Mutations in a nanobody against a DUF4404 domain-containing protein

The starting design is a nanobody that rests against the helices of a DUF4404 domain-containing protein from Oceanospirillaceae, mainly through its CDR3 loop. Every structure here is computed, and every gain, loss or tie is an estimate rather than a measurement.

Target: MTDLLAELEQTLAQLEIIRDSVAVPDAQLIRQISDLYDQQQRLLESEISAQTSQYQQAAQAMKEAAAKARSEAEAISDVAGLINTVASALEAVEGLLG

Starting nanobody: QVQLVESGGSLVQPGGSLRLSCAASGRTSSIGAMGWFRQAPGKEREFVAAINLINGETNYADSAKGRFTLSRDNTKNTVYLQMNSLKPDDTAVYYCAAGSYFFKNWDESRVKYWGQGTQVTVSS

Co-folded model of the target and the binder:
């Protein structure tokens, strides 16, 4: 079972490594980190069932974002793809939070 | 919520020029990109141009490159599409679009807000 909050925390951790590894981080990446922190707080303040398909879809999208972020943190090669993958996760969680 | 209002659509002769405007209002801090799509009769809506509201980076569809220029005002709440060397094939309803992030491959799934559309007609 994929834990949305755990995957979101992992995504944040890896994005912060990427942000800190370059002199001038991508401004959209910086905004995504802020948006993920906002979603994390809103998820902690909510009671959402993990058994819904919408939750599972958001958790899977965040798992994919965490995997891409971890890969990029090891060797930055595709920041545009990272931004796309994280955007998809953000959109899925935003749909869940309503 | 963000509202987008287009203006500037008109009838022009081939070879002519036209400038479209789109003004964003509401919670504009939630958008990071604006741009234009267009829809000709009987066709699917297609990407024309987009601009990164943070750093000014632009991207254009192949059909627009070299003829259209997308720019923004100092407030980043209004974007302009300058269209030069217009052709009958450019006839369409032009829609302003806004989203949270800028992408070089901006498709409709990334658009969060749409304007009402403004008609551009290039008579042959």
């Amino acid at each position: 079972m994929t834990d949305l909050l755990a995957e979101l925390e992992q995504t944040l951790a890896q994005l912060e490594i990427i942000r800190d590894s370059v002199a001038v981080p991508d401004a959209q990446l910086i905004r995504q980190i802020s948006d993920l922190y906002d979603q994390q707080q809103r998820l902690l303040e909510s009671e959402i069932s993990a058994q819904t398909s919408q939750y599972q879809q958001a958790a899977q999208a965040m798992k994919e974002a965490a995997a891409k972020a971890r890969s990029e943190a090891e060797a930055i090669s595709d920041v545009a793809g990272l931004i796309n993958t994280v955007a998809s996760a953000l959109e899925a969680v935003e749909g869940l939070l309503g | 919520q963000v509202q987008l209002v287009e203006s500037g659509g008109s009838l022009v002769q081939p070879g002519g020029s036209l400038r479209l405007s789109c003004a964003a209002s509401g919670r504009t801090s939630s958008i990071g990109a604006m741009g234009w799509f267009r829809q000709a009769p009987g066709k699917e809506r297609e990407f024309v141009a987009a601009i990164n509201l943070i750093n000014g980076e632009t991207n254009y569809a192949d059909s627009a490159k070299g003829r259209f220029t997308l720019s923004r005002d100092n407030t980043k709440n209004t974007v302009y599409l300058q269209m030069n060397s217009l052709k009958p094939d450019d006839t369409a309803v032009y829609y302003c679009a806004a989203g949270s992030y800028f992408f070089k491959n901006w498709d409709e799934s990334r658009v969060k807000y749409w304007g009402q559309g403004t008609q551009v007609t290039v008579s042959s």

Numbering is sequential along each chain, not by an antibody scheme. In CDR3, Y101 lies against target Q28, Q32, A87 and L90 and hydrogen-bonds to D35. F103 covers target N84 and A87, and R110 bonds to target S88 and E91. The backbones of S100 and F102 bond to target R31 and Q28, respectively, while I54 in CDR2 touches target A27. All mutations are in the nanobody, and each mutant is built on the reference, the best design so far.

The first mutant combines Y101F, removing the hydroxyl that bonds to target D35, with K104Y, at a CDR3 position without steady contact. The change seems to hurt predicted binding. No reliable pose emerges, so the lost hydrogen bond is only a possible cause.

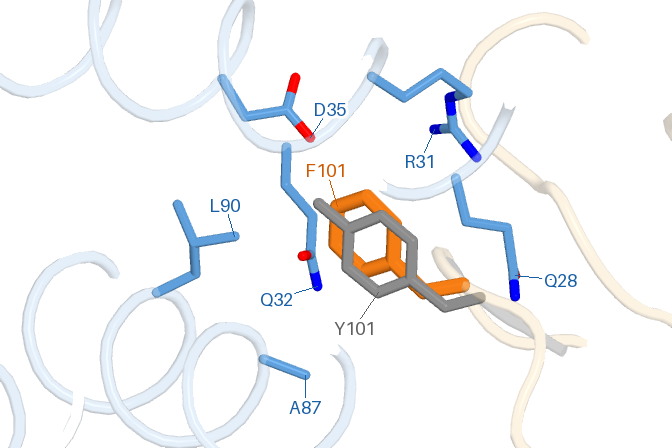
Y101F overlaid near target Q32, D35 and L90, with the old side chain gray, the new one orange and target residues blue. In every panel, a dashed line is a polar contact in that particular model; some don't hold up in repeat predictions, and the text doesn't count them.

N52L replaces a CDR2 residue grazing target Q28, F103H alters the ring on target N84 and A87, and R110S removes the salt bridge to target E91. Set against the reference, the predicted affinity comes out behind. The binder cannot be placed confidently, perhaps because it gives up both hydrophobic packing and a charge pair.

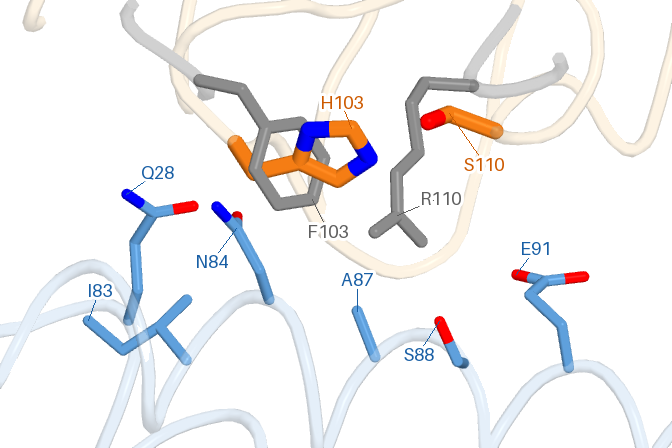
R110S and F103H near target N84, A87, S88 and E91.

Y101F is next paired with F102W, enlarging a residue whose backbone bonds to target Q28. With these mutations, affinity will probably decrease. The pose is again uncertain. Both Y101F mutants so far lack the bond to target D35, which may matter in the starting arrangement.

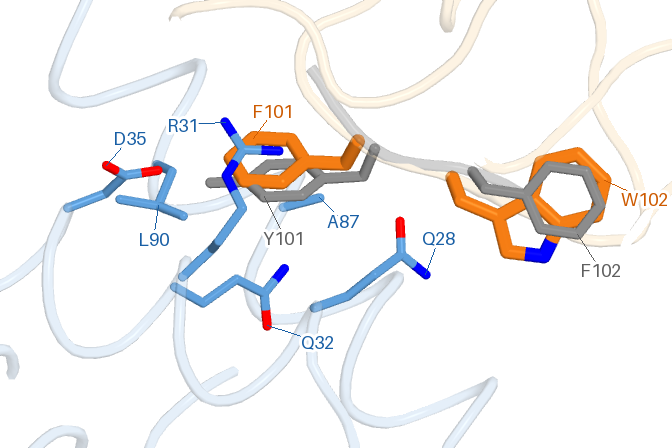
Y101F and F102W overlaid near target Q28, R31 and D35.

Another mutant joins Y101F and K104Y with F103Y, adding a hydroxyl to the ring on target N84 and A87. The predicted affinity far exceeds that of the reference, and this mutant takes its place. The pose shifts: F101 moves onto target L90, E91 and E94, and Y103 hydrogen-bonds to target E91 and the A87 backbone. Y104 covers target A80 and I83, with its backbone bonded to N84. Binder N52, N55 and N105 gain bonds to target Q28, D26 and N84, respectively, while S100, F102 and R110 lose their hydrogen bonds. Only F103Y separates this mutant from the first, so in this background the hydroxyl makes the difference, probably by favoring the new pose.

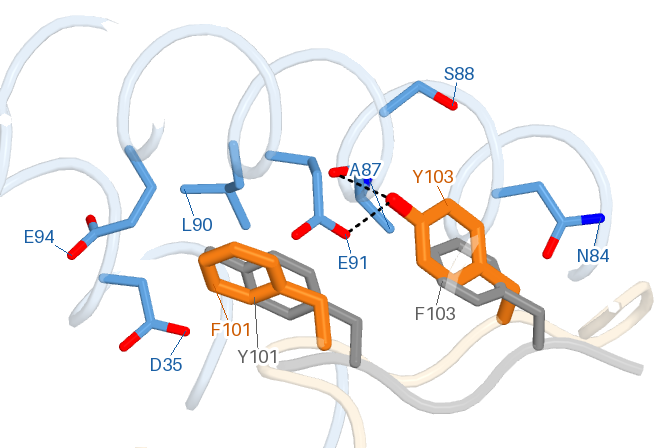
Y101F and F103Y near target A87, L90, E91 and E94, with the old binder overlaid on the new pose.

N55Q lengthens the CDR2 partner of target D26, S100V replaces a residue skimming target E91, and Y103L removes the ring bonded to target A87 and E91. Together they are a large setback for predicted binding. No dependable pose remains, plausibly because leucine supplies neither a flat face nor a hydroxyl.

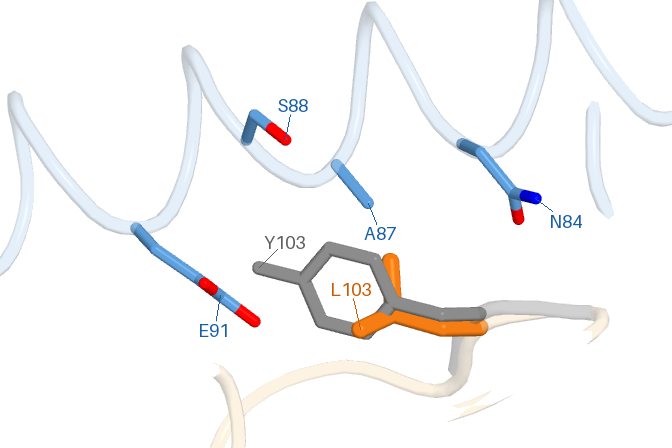
Y103L near target N84, A87, S88 and E91.

I31L alters a CDR1 residue without steady contact, F101Y changes the ring on target L90, E91 and E94, and Y104T shrinks the residue on target A80 and I83. These changes seem to hurt predicted binding badly. Y101 regains target D35, L31 bonds through its backbone to target R31, and T104 bonds to target N84. However, the packing on target A80 and I83 disappears, as do the bonds from N55 and N105. The new polar contacts apparently cannot compensate.

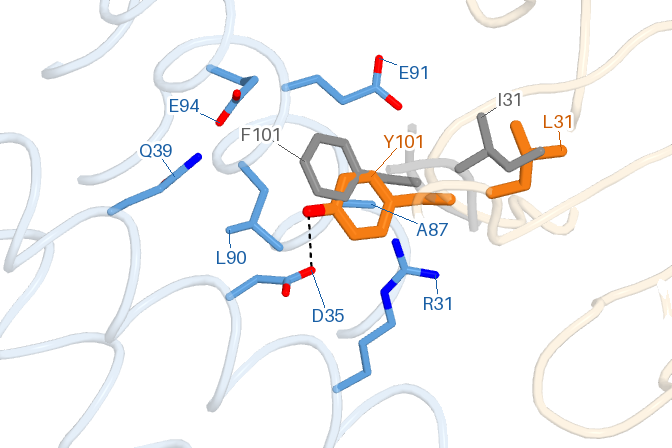
F101Y and I31L near target R31, D35, L90 and E91.

I54L reshapes the residue on target A27 and R31. It comes with F102W, whose old ring brushes target Q28, I83 and A87, and R110K, now only just reaching target S88 and E91. The predicted affinity comes out ahead, making this the reference. W102 packs against target Q28, L54 keeps target R31, and K110 remains marginal, while N55 loses target D26 and Y103 leaves target N84. The broader tryptophan ring may explain the gain, though it is not tested alone.

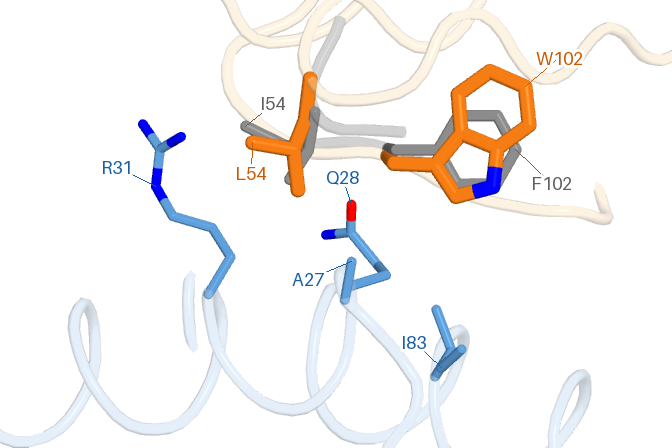
I54L and F102W near target A27, Q28 and R31.

F101T, W102Y and Y103M replace the rings on target L90, Q28 and A87, respectively. Affinity will probably decrease sharply. The model finds no convincing pose, suggesting that the loop cannot spare so much aromatic surface at once.

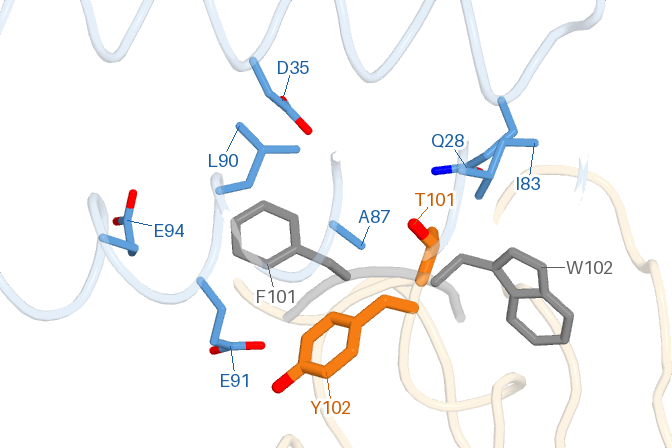
F101T and W102Y overlaid near target Q28, L90, E91 and E94.

Y103F removes the hydroxyl bonded to target A87 and E91, and Y104E puts an acid where a ring covers target A80 and I83. The predicted affinity trails the reference by a wide margin, with no settled pose. Lost hydrogen bonds and a charge on a nonpolar patch could both contribute.

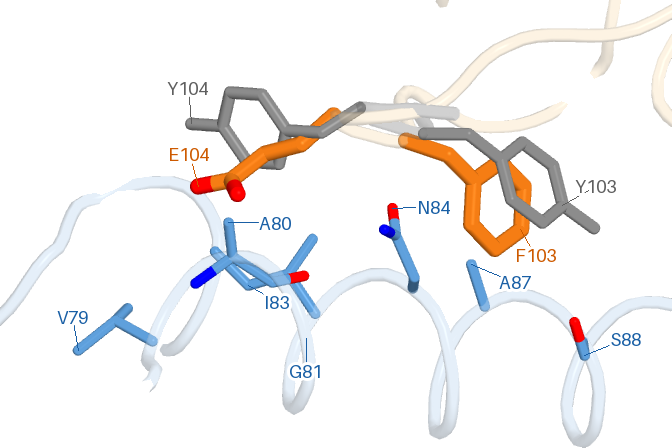
Y103F and Y104E overlaid near target A80, I83, N84 and A87.

S100R lengthens the residue skimming target E91, and F101Q makes the one on target L90, E91 and E94 polar. The pair is an improvement for predicted binding and becomes the reference. R100 forms a salt bridge with target E91 and lies along E94, while Q101 packs against target A87, L90 and E91. Y103 loses its hydrogen bonds and its contact with target S88. A positive charge likely suits this acidic patch, although glutamine may share the credit.

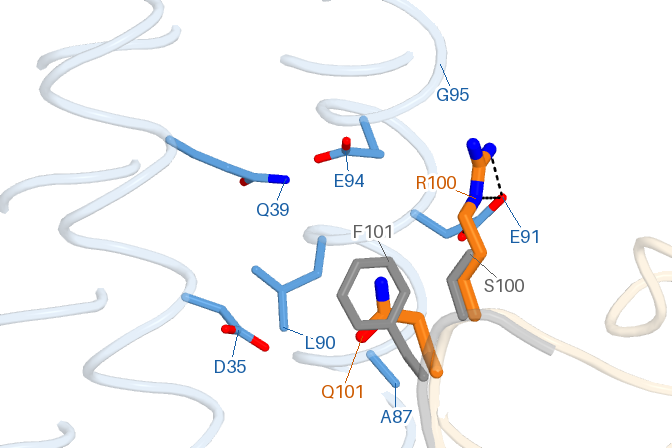
F101Q and S100R near target L90, E91 and E94.

L54N changes the residue against target R31, and Y103F trims the ring on target A87. This seems to hurt predicted binding greatly, and the pose becomes unreliable. Since Y103 has no hydrogen bond to the target in this reference, the contacts do not show whether its hydroxyl or the leucine is missed.

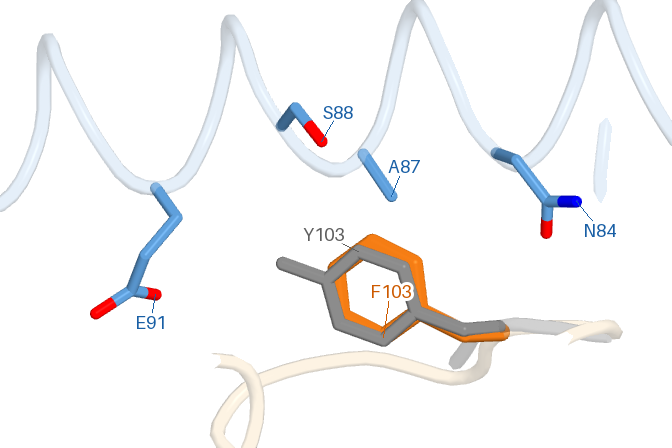
Y103F overlaid near target N84, A87, S88 and E91.

R100K changes the partner of target E91, Y103N removes the ring on target A87, and Y104F trims the one on target A80 and I83. The predicted affinity comes out far behind. Without a trustworthy pose the cause is unclear, though losing the ring at 103 is the most drastic change.

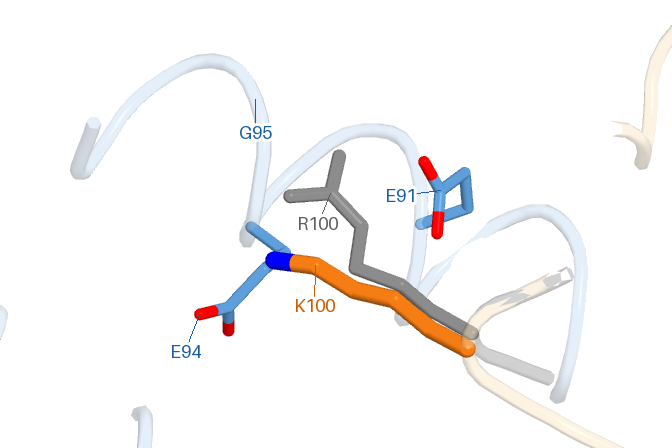
R100K overlaid near target E91, E94 and G95.

Y103E and Y104K put charges in place of the rings on target A87, A80 and I83. Affinity will probably fall steeply, and no clear pose is found. Burying charges against these nonpolar residues is likely costly.

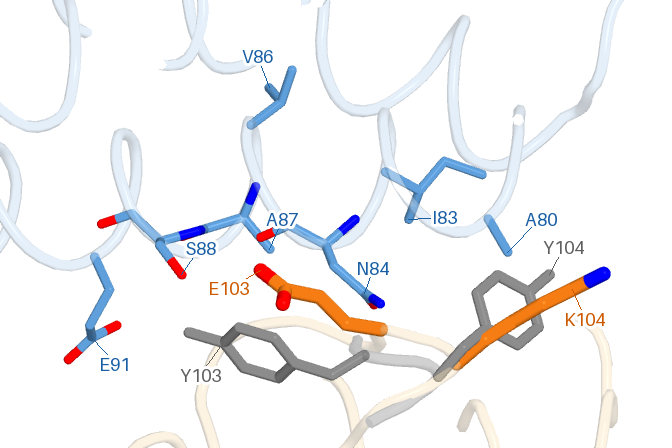
Y104K and Y103E overlaid near target A80, I83, A87 and E91.

L54K puts a positive charge beside target R31, Q101Y enlarges the residue on target A87, L90 and E91, and Y104Q removes the ring on target A80 and I83. The expected affinity trails the reference by far, and the placement is uncertain. Charge repulsion and lost packing are both plausible causes.

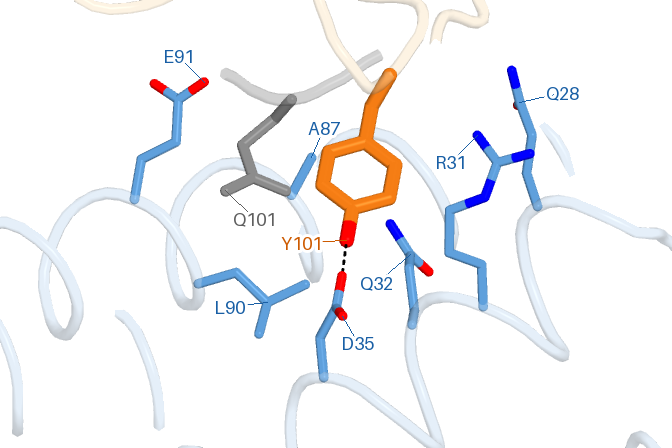
Q101Y near target A87, L90 and E91.

G99M adds bulk at a CDR3 position without steady contact, W102F shrinks the ring on target Q28, and Y104G strips the side chain from target A80 and I83. The combination is a major setback for predicted binding, with no firm pose. Moving a glycine may alter the loop's shape, on top of the lost packing.

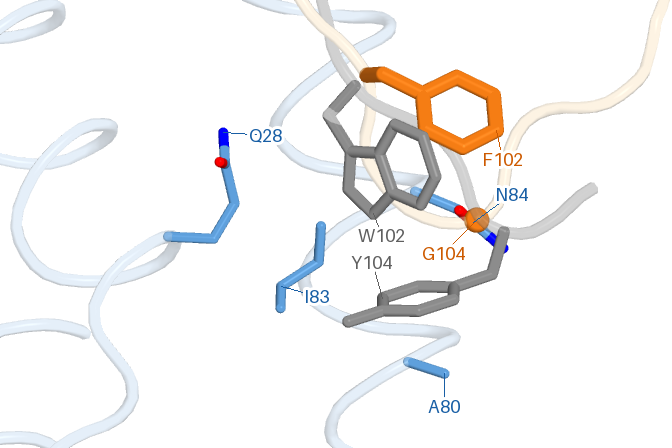
Y104G and W102F overlaid near target Q28, A80 and I83.

W102F and Y104F keep smaller rings at the contacts with target Q28, A80 and I83, while N105D charges the residue bonded to target N84. These changes seem to hurt predicted binding severely, leaving no credible pose. Aspartate cannot donate a side-chain hydrogen bond as asparagine can, which may contribute.

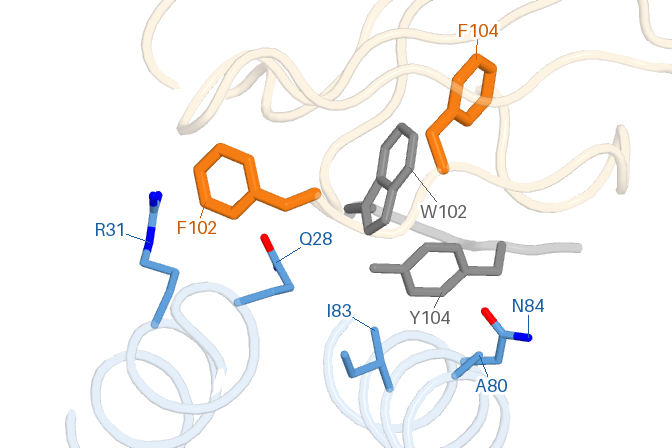
W102F and Y104F overlaid near target Q28, A80 and I83.

N52H replaces the hydrogen-bond partner of target Q28, and R100K replaces the arginine on target E91 and E94. The predicted affinity comes out far behind. H52 keeps its bond, but K100 scarcely reaches target E91, and Q101 leaves target L90. Y103 recovers contacts with target N84, S88 and E91 without rescuing the mutant. Positive charge alone appears insufficient, perhaps because arginine's longer, flat-ended side chain is needed to pair here.

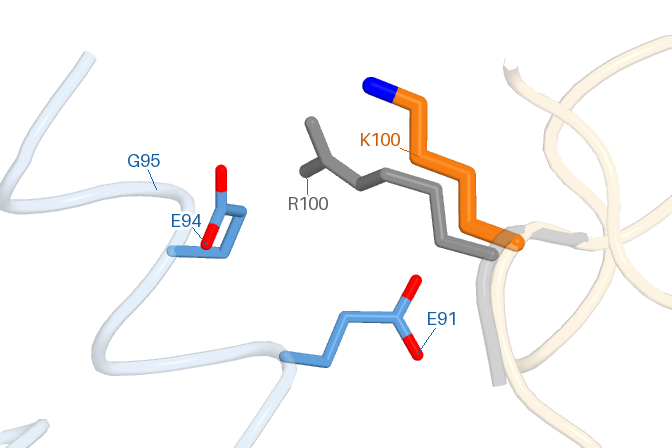
R100K near target E91, E94 and G95.

R100K, Y104F and N105K alter the residues on target E91, I83 and N84, respectively. Affinity will probably decrease greatly. No pose is well supported, so the cause stays open, though losing the bonds to target E91 and N84 would fit.

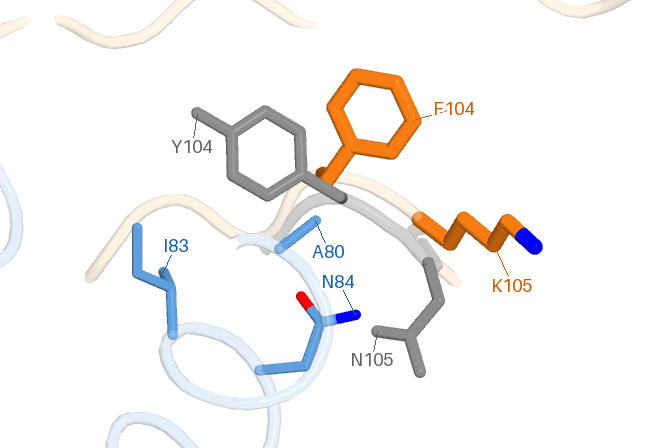
Y104F and N105K overlaid near target A80, I83 and N84.

The best design overall carries I54L, S100R, Y101Q, F102W, F103Y, K104Y and R110K. It has a confidently modelled interface and is predicted to bind far better than the start.

Final nanobody: QVQLVESGGSLVQPGGSLRLSCAASGRTSSIGAMGWFRQAPGKEREFVAAINLLNGETNYADSAKGRFTLSRDNTKNTVYLQMNSLKPDDTAVYYCAAGRQWYYNWDESKVKYWGQGTQVTVSS

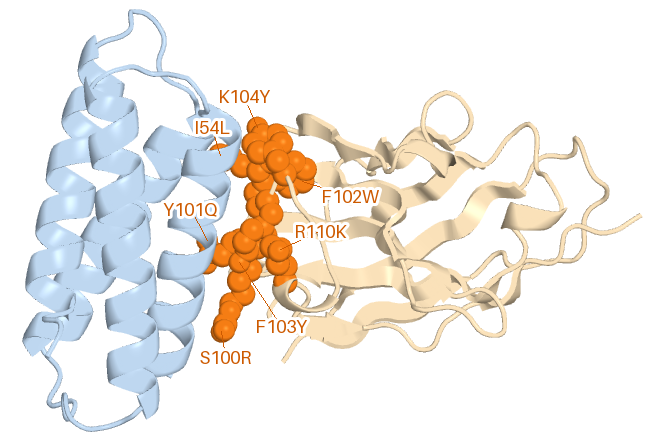
The final complex, with the target pale blue, the binder pale orange and side chains that differ from the start as orange spheres.

The predictions favor an interface carried by CDR3 positions 100 to 105. They prefer arginine at 100 against target E91 and E94, and tryptophan at 102 against target Q28. Position 101, on target L90, need not be aromatic, as glutamine serves alongside R100. Tyrosine is favored both at 103, over target A87, and at 104, over target A80 and I83. Asparagines at 105 and 52 supply hydrogen bonds to target N84 and Q28, and leucine at 54 rests on target R31.

The predictions disfavor lysine at 100, polar replacements at 54 or charged ones at 105, and any replacement tried for the two tyrosines, even phenylalanine. Restoring the bond to target D35 does not make up for lost contacts elsewhere. Because the mutations come in groups, most of these preferences are inferences, and the best isolated is tyrosine over phenylalanine at 103.